User: The target is S-adenosylmethionine decarboxylase from Pseudomonadota: MKNLAPEVFRQRLLIEGKYEIEVHVETVHQFFDALLSGLEANAAGDAIVNSSIGQGKPENQGIEAFIPLIESGVALYTWELSGFISLIIYTCKAFDENKALKIVEEFFQLSQMEFKSF

The starting nanobody, numbered sequentially along its chain, is: QVQLQESGGGLVQTGGSLRLSCKASGRTDDIHKMAWSRQAPGKQREFVASIAEIIGIAYYSGSVKGRFTVSRDNAKETVYLQMNDLKPEDSAVYYCAAREWLREGSSSRSLDYWGRGTQVTVSS

Predicted complex (target, then binder):
């Protein structure tokens, strides 16, 4: 992938995994608090965290969430029946990717994890 | 090659307190999540408490919540279990356990390392 704007710093980390805890709206708010504290990042506004009934399809039930950060954002989705989580950290400020991976693994008690920095 | 060594068990009367310690040695950089489990005679091993290394969040089973506190001293590679208001049903062998960080694309299901256990006996 070519860098169309070398003068603009961007760091992006996609993290996916299989979790074994129960995940509710409050769980995701607590996760955002833990993530921001661990990465020393600051929210730019309130998190949006919604529980979805998957349009009547149980396999699509889960959480849809986003938290704006100063010059950044974190998007997060869960699939309740699969125990599957997918999130992306998109920042214009450097962050410690290994620390982010460890925070996600610990918080959700992941049994499997995949990730990509791009 | 991580070794876990529990200490602090013993005999205590109902309502008393004990503090358990678990010291990790070896390649401790490869592990996270140190946890306590217990096994009473004739029962299955059950989860008691755990503490996350990075985020510092503690988790408790319902039977001990409010009475037990888990804590960590990373400088000493040690995890503690403070047990207050002990009851006869808390009598068990208490085990310390730890788990390796996941590798990309790998599965890790259970705690990877276990100590030999320390006996806690609560008399009536």
């Amino acid at each position: 992938m070519k860098n169309l704007a070398p003068e603009v710093f961007r760091q992006r980390l996609l993290i996916e995994g299989k979790y074994e805890i129960e995940v509710h709206v409050e769980t995701v708010h607590q996760f955002f608090d833990a993530l921001l504290s661990g990465l020393e990042a600051n929210a730019a506004g309130d998190a949006i965290v919604n529980s979805s009934i998957g349009q009547g399809k149980p396999e699509n039930q889960g959480i849809e969430a986003f938290i704006p950060l100063i010059e950044s954002g974190v998007a997060l989705y869960t699939w309740e029946l699969s125990g599957f989580i997918s999130l992306i950290i998109y920042t214009c400020k450097a962050f410690d990717e290994n620390k982010a991976l460890k925070i996600v693994e610990e918080f959700f008690q992941l049994s499997q994890m995949e990730f990509k920095s791009f | 090659q991580v070794q876990l060594q529990e200490s602090g068990g013993g005999l205590v009367q109902t309502g008393g307190s004990l503090r358990l310690s678990c010291k990790a040695s070896g390649r401790t950089d490869d592990i996270h999540k140190m946890a306590w489990s217990r096994q009473a005679p004739g029962k299955q091993r059950e989860f008691v408490a755990s503490i996350a290394e990075i985020i510092g969040i503690a988790y408790y089973s319902g039977s001990v919540k409010g009475r037990f506190t888990v804590s960590r001293d990373n400088a000493k590679e040690t995890v503690y279990l403070q047990m207050n208001d002990l009851k006869p049903e808390d009598s068990a062998v208490y085990y310390c356990a730890a788990r390796e960080w996941l590798r990309e694309g790998s599965s890790s299901r259970s705690l990877d390392y276990w100590g030999r256990g320390t006996q806690v006996t609560v008399s009536s």

Expert: Every structure and binding outcome here is a computational prediction, not an assay result.

User: Characterise the binding outcome of I54N+R103F in the nanobody.

Expert: Predicted binding is impaired. In the parent, CDR2 residue I54 rests against K102, I103 and E106 on a target helix, while CDR3 residue R103 only grazes target M113. The variant cannot be placed reliably. Polar asparagine may suit that packing site poorly, but either mutation could be responsible.

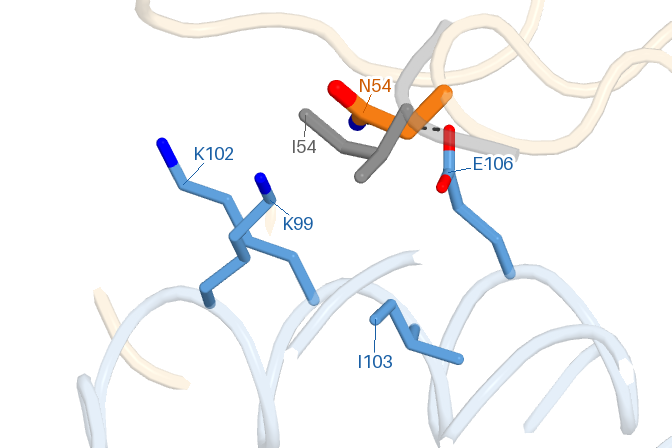
I54N is shown with target K99, K102, I103 and E106, with the old side chain gray, the new one orange and target residues blue. Only one of the repeated predictions is pictured each time, with dashes for its possible hydrogen bonds; the text follows the consensus of the predictions, so the two can differ.

User: Is E53D+I54F+L102A worth synthesizing for tighter binding?

Expert: No, it is predicted to bind worse. The parent's E53 and I54 backbones hydrogen-bond to target E106, and its L102 lies against target E105, L110, S111 and Q112. No dependable pose emerges. Alanine would remove much of that packing, and phenylalanine may crowd the helix.

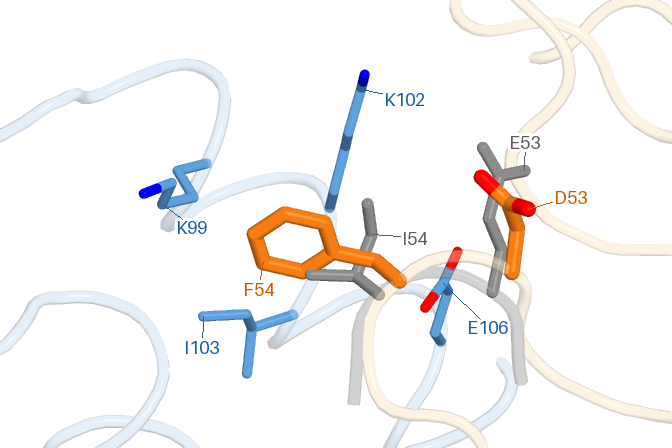
I54F+E53D is shown with target K99, K102, I103 and E106.

User: Say what W101D+L102R+S107Y does to the interaction.

Expert: It loosens the modelled interaction. The parent's S107 is peripheral, but W101 covers target K102, E105 and E106, and L102 packs alongside. The new contacts are uncertain, though aspartate near two target glutamates plausibly trades packing for repulsion.

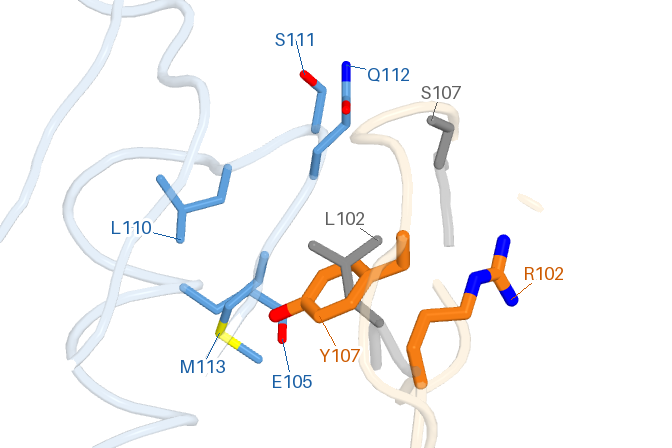
S107Y+L102R is overlaid on the parent's pose, with target E105 and L110 through M113.

User: How does binding fare with I54V+E100L+W101Y?

Expert: Predicted binding improves, and this becomes the parent. Y101 keeps tryptophan's packing partners and adds a hydrogen bond to target E106. V54 keeps isoleucine's contacts and also meets target K99, while position 100 still only brushes target E105. Binder E104 loses its packing on target E114 and F115, but also escapes E114's like charge. Any of these changes may contribute.

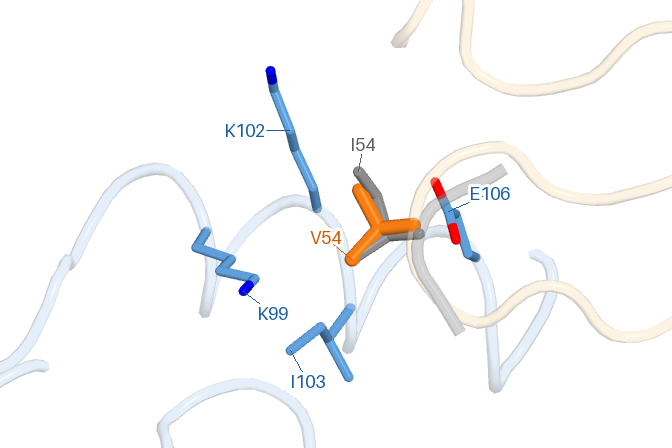
I54V is shown with target K99, K102, I103 and E106.

User: Is H32S+A52V worth making?

Expert: Likely yes: computed binding improves, so both mutations join the parent. In CDR1, H32 leans on target E106, whereas S32 hardly reaches it. V52 packs against E106 as alanine does, and binder K33 regains a hydrogen bond to target Q109 seen in the starting design. Shrinking one side chain while enlarging another may seat the loops better.

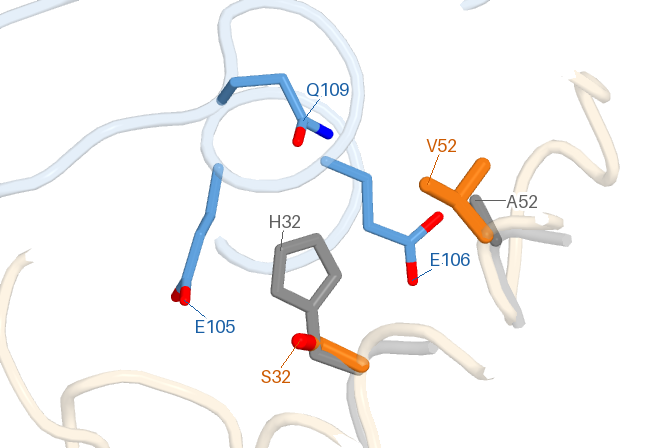
H32S+A52V is shown with target E105, E106 and Q109.

User: What does I55V+S107K+S108R do to the interaction?

Expert: It greatly loosens the predicted interaction. The parent's I55 sits against target I103, E106 and F107, while both serines make little or no contact. Valine may fill that largely hydrophobic patch less well, but without a reliable pose, the size of the loss is unexplained.

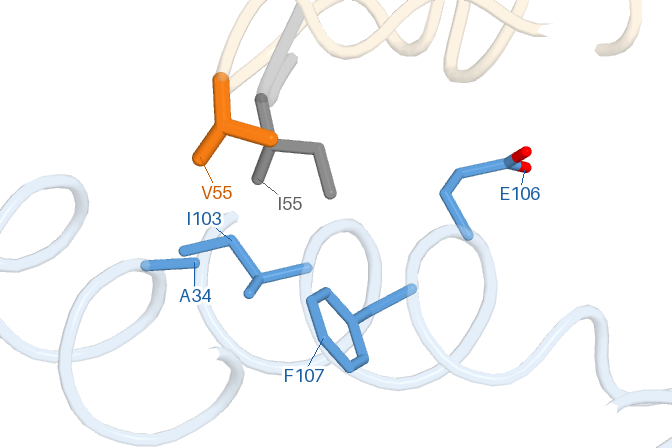
I55V is shown with target A34, I103, E106 and F107.

User: Characterise binding for I55V+Y101R+S108R.

Expert: Modelled binding is impaired. R101 forms salt bridges with target E105 and E106, and R108 with E105. However, R101 also sits near positively charged target K102, V55 stops packing on target E106 and F107, and binder R99 loses its hydrogen bond to the target's L110 backbone. The new charge pairs apparently cannot offset those costs.

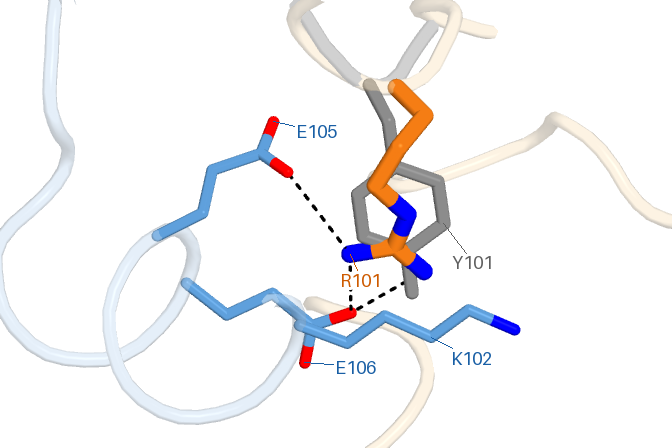
Y101R is shown with target K102, E105 and E106.

User: Would V54L+L102S+S108E be worth synthesizing?

Expert: No, it is expected to bind far worse, and its placement is unresolved. Serine probably cannot replace L102's broad contact with target E105 and L110 through M113. Leucine may also fit the helix less well than V54, and glutamate adds charge where S108 only skims target S111.

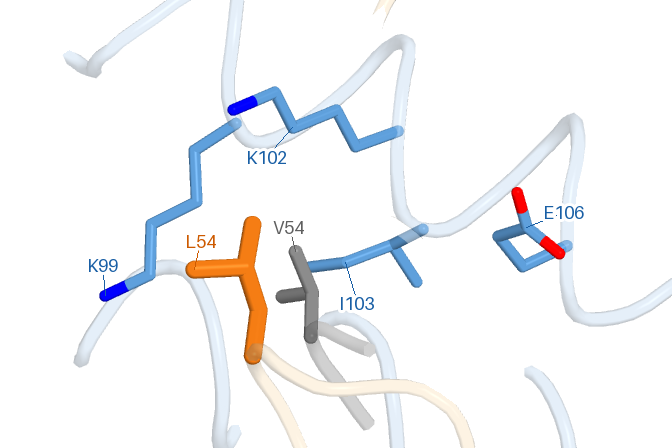
V54L is shown with target K99, K102, I103 and E106.

User: Say what Y59R+L102F does to the interaction.

Expert: Nothing notable; the predicted interaction holds, and the parent stays. R59 replaces tyrosine's glancing contacts with a hydrogen bond to the target's F107 backbone. F102 keeps the backbone bond to target E105 and packs on S111 through M113, but no longer on E105 or L110. Gain and loss may cancel.

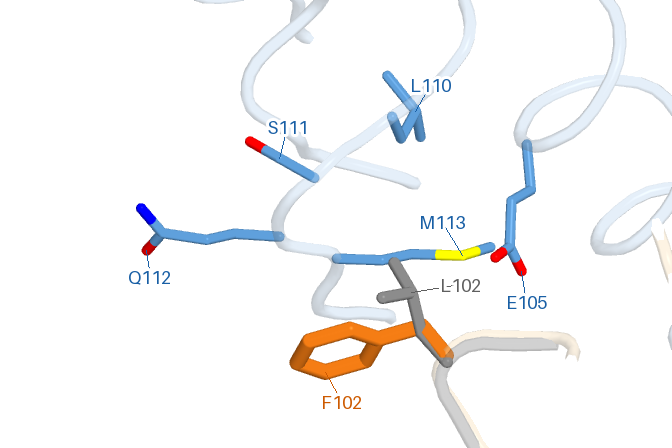
L102F is shown with target E105 and L110 through M113.

User: What is the binding outcome of S32P+I55N+Y101M?

Expert: Predicted binding is severely impaired, with no trustworthy pose. The parent's S32 makes little contact, although proline could distort its loop. Asparagine puts a polar group where I55 meets target I103 and F107, and methionine lacks the hydroxyl that Y101 offers target E106.

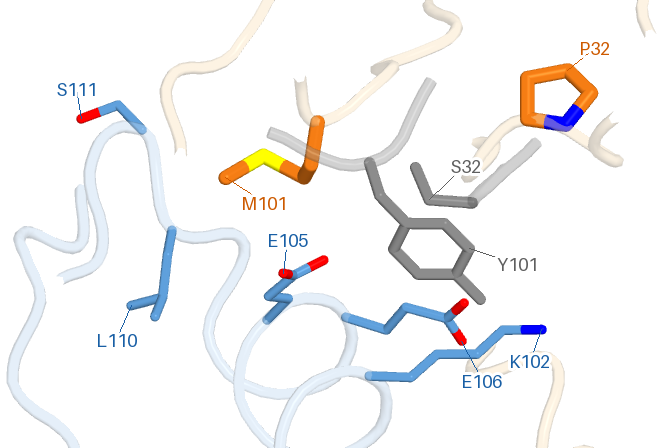
Y101M+S32P is shown with target K102, E105, E106, L110 and S111.

User: Is Y101F+R109W worth making for tighter binding?

Expert: No, computed binding is far worse. F101 retains tyrosine's packing but loses the hydrogen bond to target E106. R109's faint contact with target E20 disappears, as does binder K33's bond to target Q109. This suggests the hydroxyl matters, though the round does not isolate it.

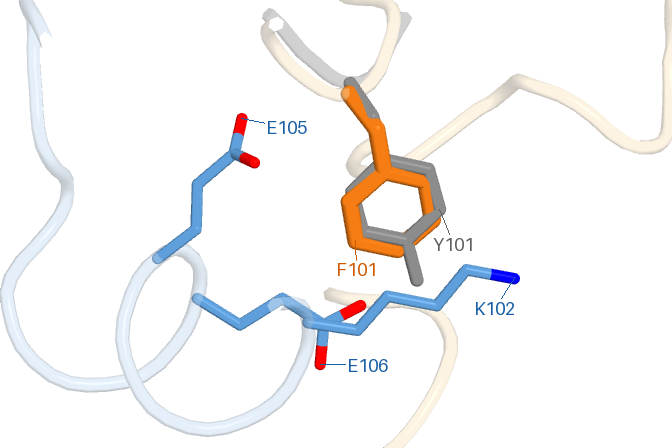
Y101F is shown with target K102, E105 and E106.

User: How does Y59F+R99I affect the interaction?

Expert: It loosens the modelled interaction. F59 settles against target Q109, whereas tyrosine only grazes E106 and F107. I99 makes no lasting contact, giving up arginine's hydrogen bond to the target's L110 backbone, which may outweigh the added packing.

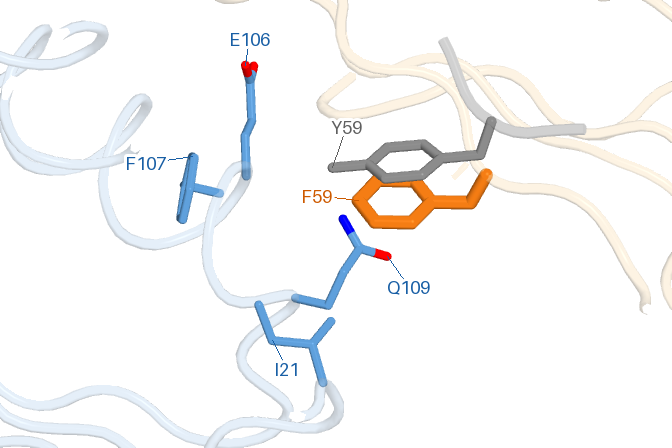
Y59F is shown with target I21, E106, F107 and Q109.

User: Characterise the outcome of L100V+Y101I+R103P.

Expert: Expected binding falls sharply, and the variant has no clear placement. The parent's L100 is marginal, but Y101 bonds to target E106, and R103 bonds to target N98 while resting on F115. Neither replacement side chain can make those bonds, and proline may reshape CDR3.

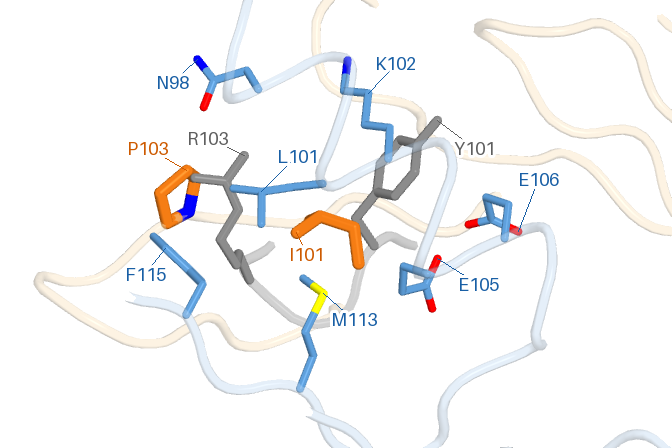
Y101I+R103P is shown with target N98, L101, K102, E105, E106, M113 and F115.

User: Does E53R+L102N+R103L merit synthesis?

Expert: No, it is predicted to bind worse. R53 preserves the backbone bond to target E106. N102 gains a hydrogen bond to the target's S111 backbone but sheds leucine's packing on L110 through M113. L103 loses the bond to target N98 and scarcely reaches F115. Reduced CDR3 contact is a plausible cause.

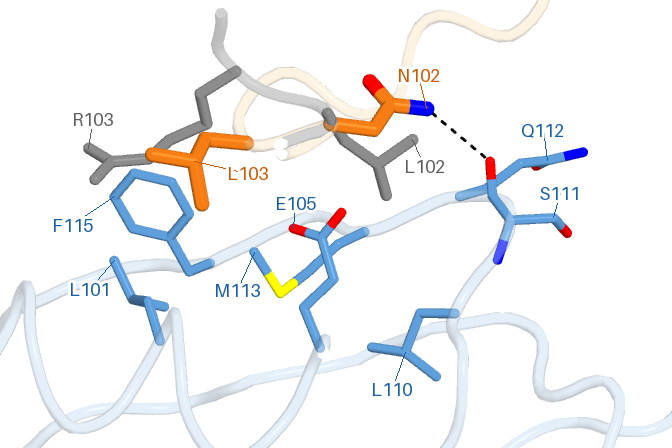
L102N+R103L is shown with target L101, E105, L110 through M113 and F115.

User: Say what E53H+I55Y does to the interaction.

Expert: It greatly loosens the computed interaction, leaving the pose uncertain. The parent's E53 holds target E106 through its backbone, which histidine could also do. Tyrosine may be too bulky for I55's place against target I103 and F107, though the two effects cannot be separated.

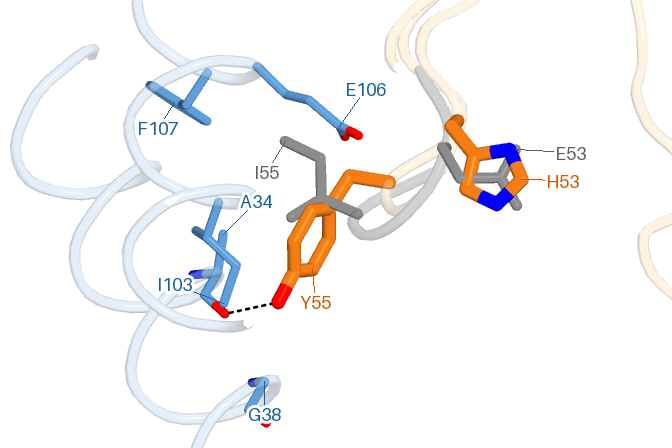
I55Y+E53H is shown with target A34, G38, I103, E106 and F107.

User: How does binding fare with V52D+I55P?

Expert: Predicted binding is severely impaired. The parent's V52 and I55 both touch target E106. No convincing pose results, but aspartate would bring a like charge toward that glutamate, and proline lacks the backbone NH with which I55 presumably bonds to it.

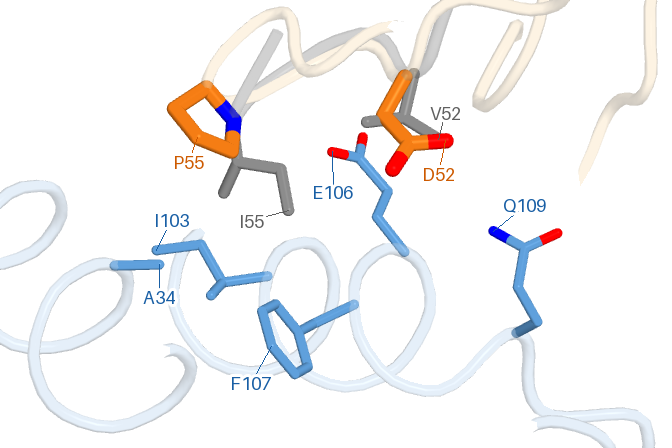
I55P+V52D is overlaid on the parent's pose, with target A34, I103, E106, F107 and Q109.

User: Is L102H+R103I worth synthesizing?

Expert: No, modelled binding is worse. H102 keeps most of leucine's packing and adds hydrogen bonds to target E105 and S111. Binder I103 packs on target N98, K102 and F115 but loses the N98 bond. Binder R99's bond to target L110 and V54's contact with target K99 also vanish, perhaps outweighing the gains.

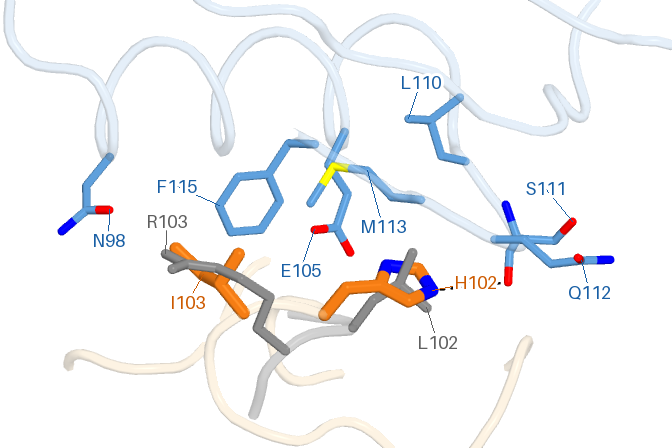
L102H+R103I is shown with target N98, E105, L110 through M113 and F115.

User: What does D29S+V52I+R99S do to the interaction?

Expert: It greatly loosens the predicted interaction, and the new contacts cannot be assigned. The parent's D29 has no stable target partner. Isoleucine may crowd V52's spot against target E106, and serine is probably too short for R99's bond to target L110.

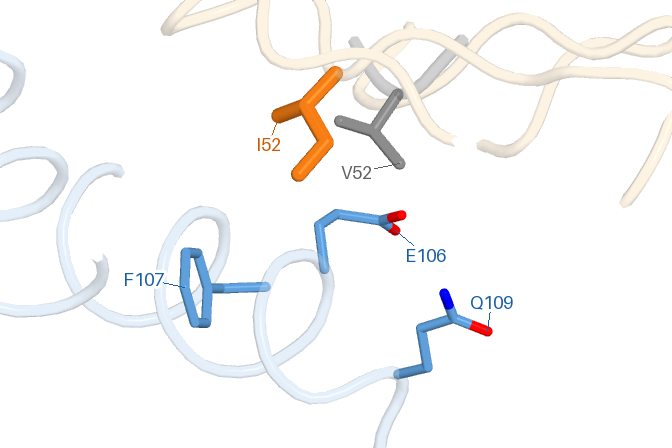
V52I is shown with target E106, F107 and Q109.

User: Which design is best overall?

Expert: The design from round five, carrying H32S+A52V+I54V+E100L+W101Y, is predicted to bind far better than the start, with moderate confidence in its interface.

Its sequence is: QVQLQESGGGLVQTGGSLRLSCKASGRTDDISKMAWSRQAPGKQREFVASIVEVIGIAYYSGSVKGRFTVSRDNAKETVYLQMNDLKPEDSAVYYCAARLYLREGSSSRSLDYWGRGTQVTVSS

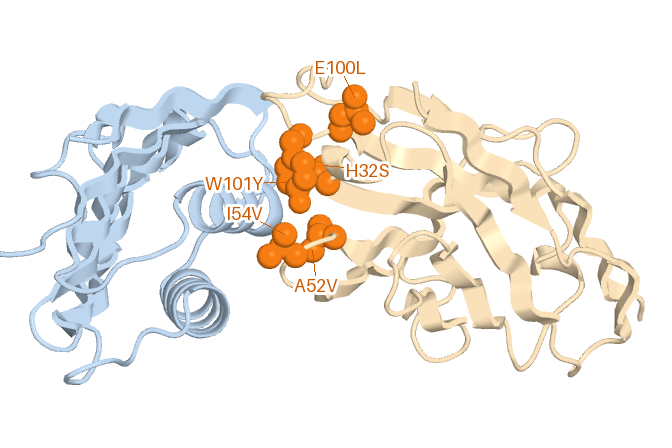
The whole final complex shows the target in pale blue, the binder in pale orange and side chains that differ from the start as orange spheres.

User: What does this target want from a binder?

Expert: The predictions favor gripping the target helix around E105 and E106 with both packing and hydrogen bonds. In the binder's CDR2, that means aliphatic V52, V54, I55 and I57, with the backbone of positions 53 to 55 bonding to target E106. In CDR3, they favor Y101, with its ring and hydroxyl, and a sizeable hydrophobic residue at 102, leucine or possibly phenylalanine, against the target's S111 to M113 strand. The binder's long donors K33, R99 and R103 reach target Q109, L110 and N98, respectively.

The predictions disfavor variants with acidic residues near target E105 and E106, prolines in the contact loops, polar residues at binder 54 or 102, or replacements for binder I55, R99, Y101 or R103. Extra salt bridges or hydrogen bonds do not improve predicted binding where existing contacts are lost. Since every round combines mutations, these preferences for individual positions remain inferences.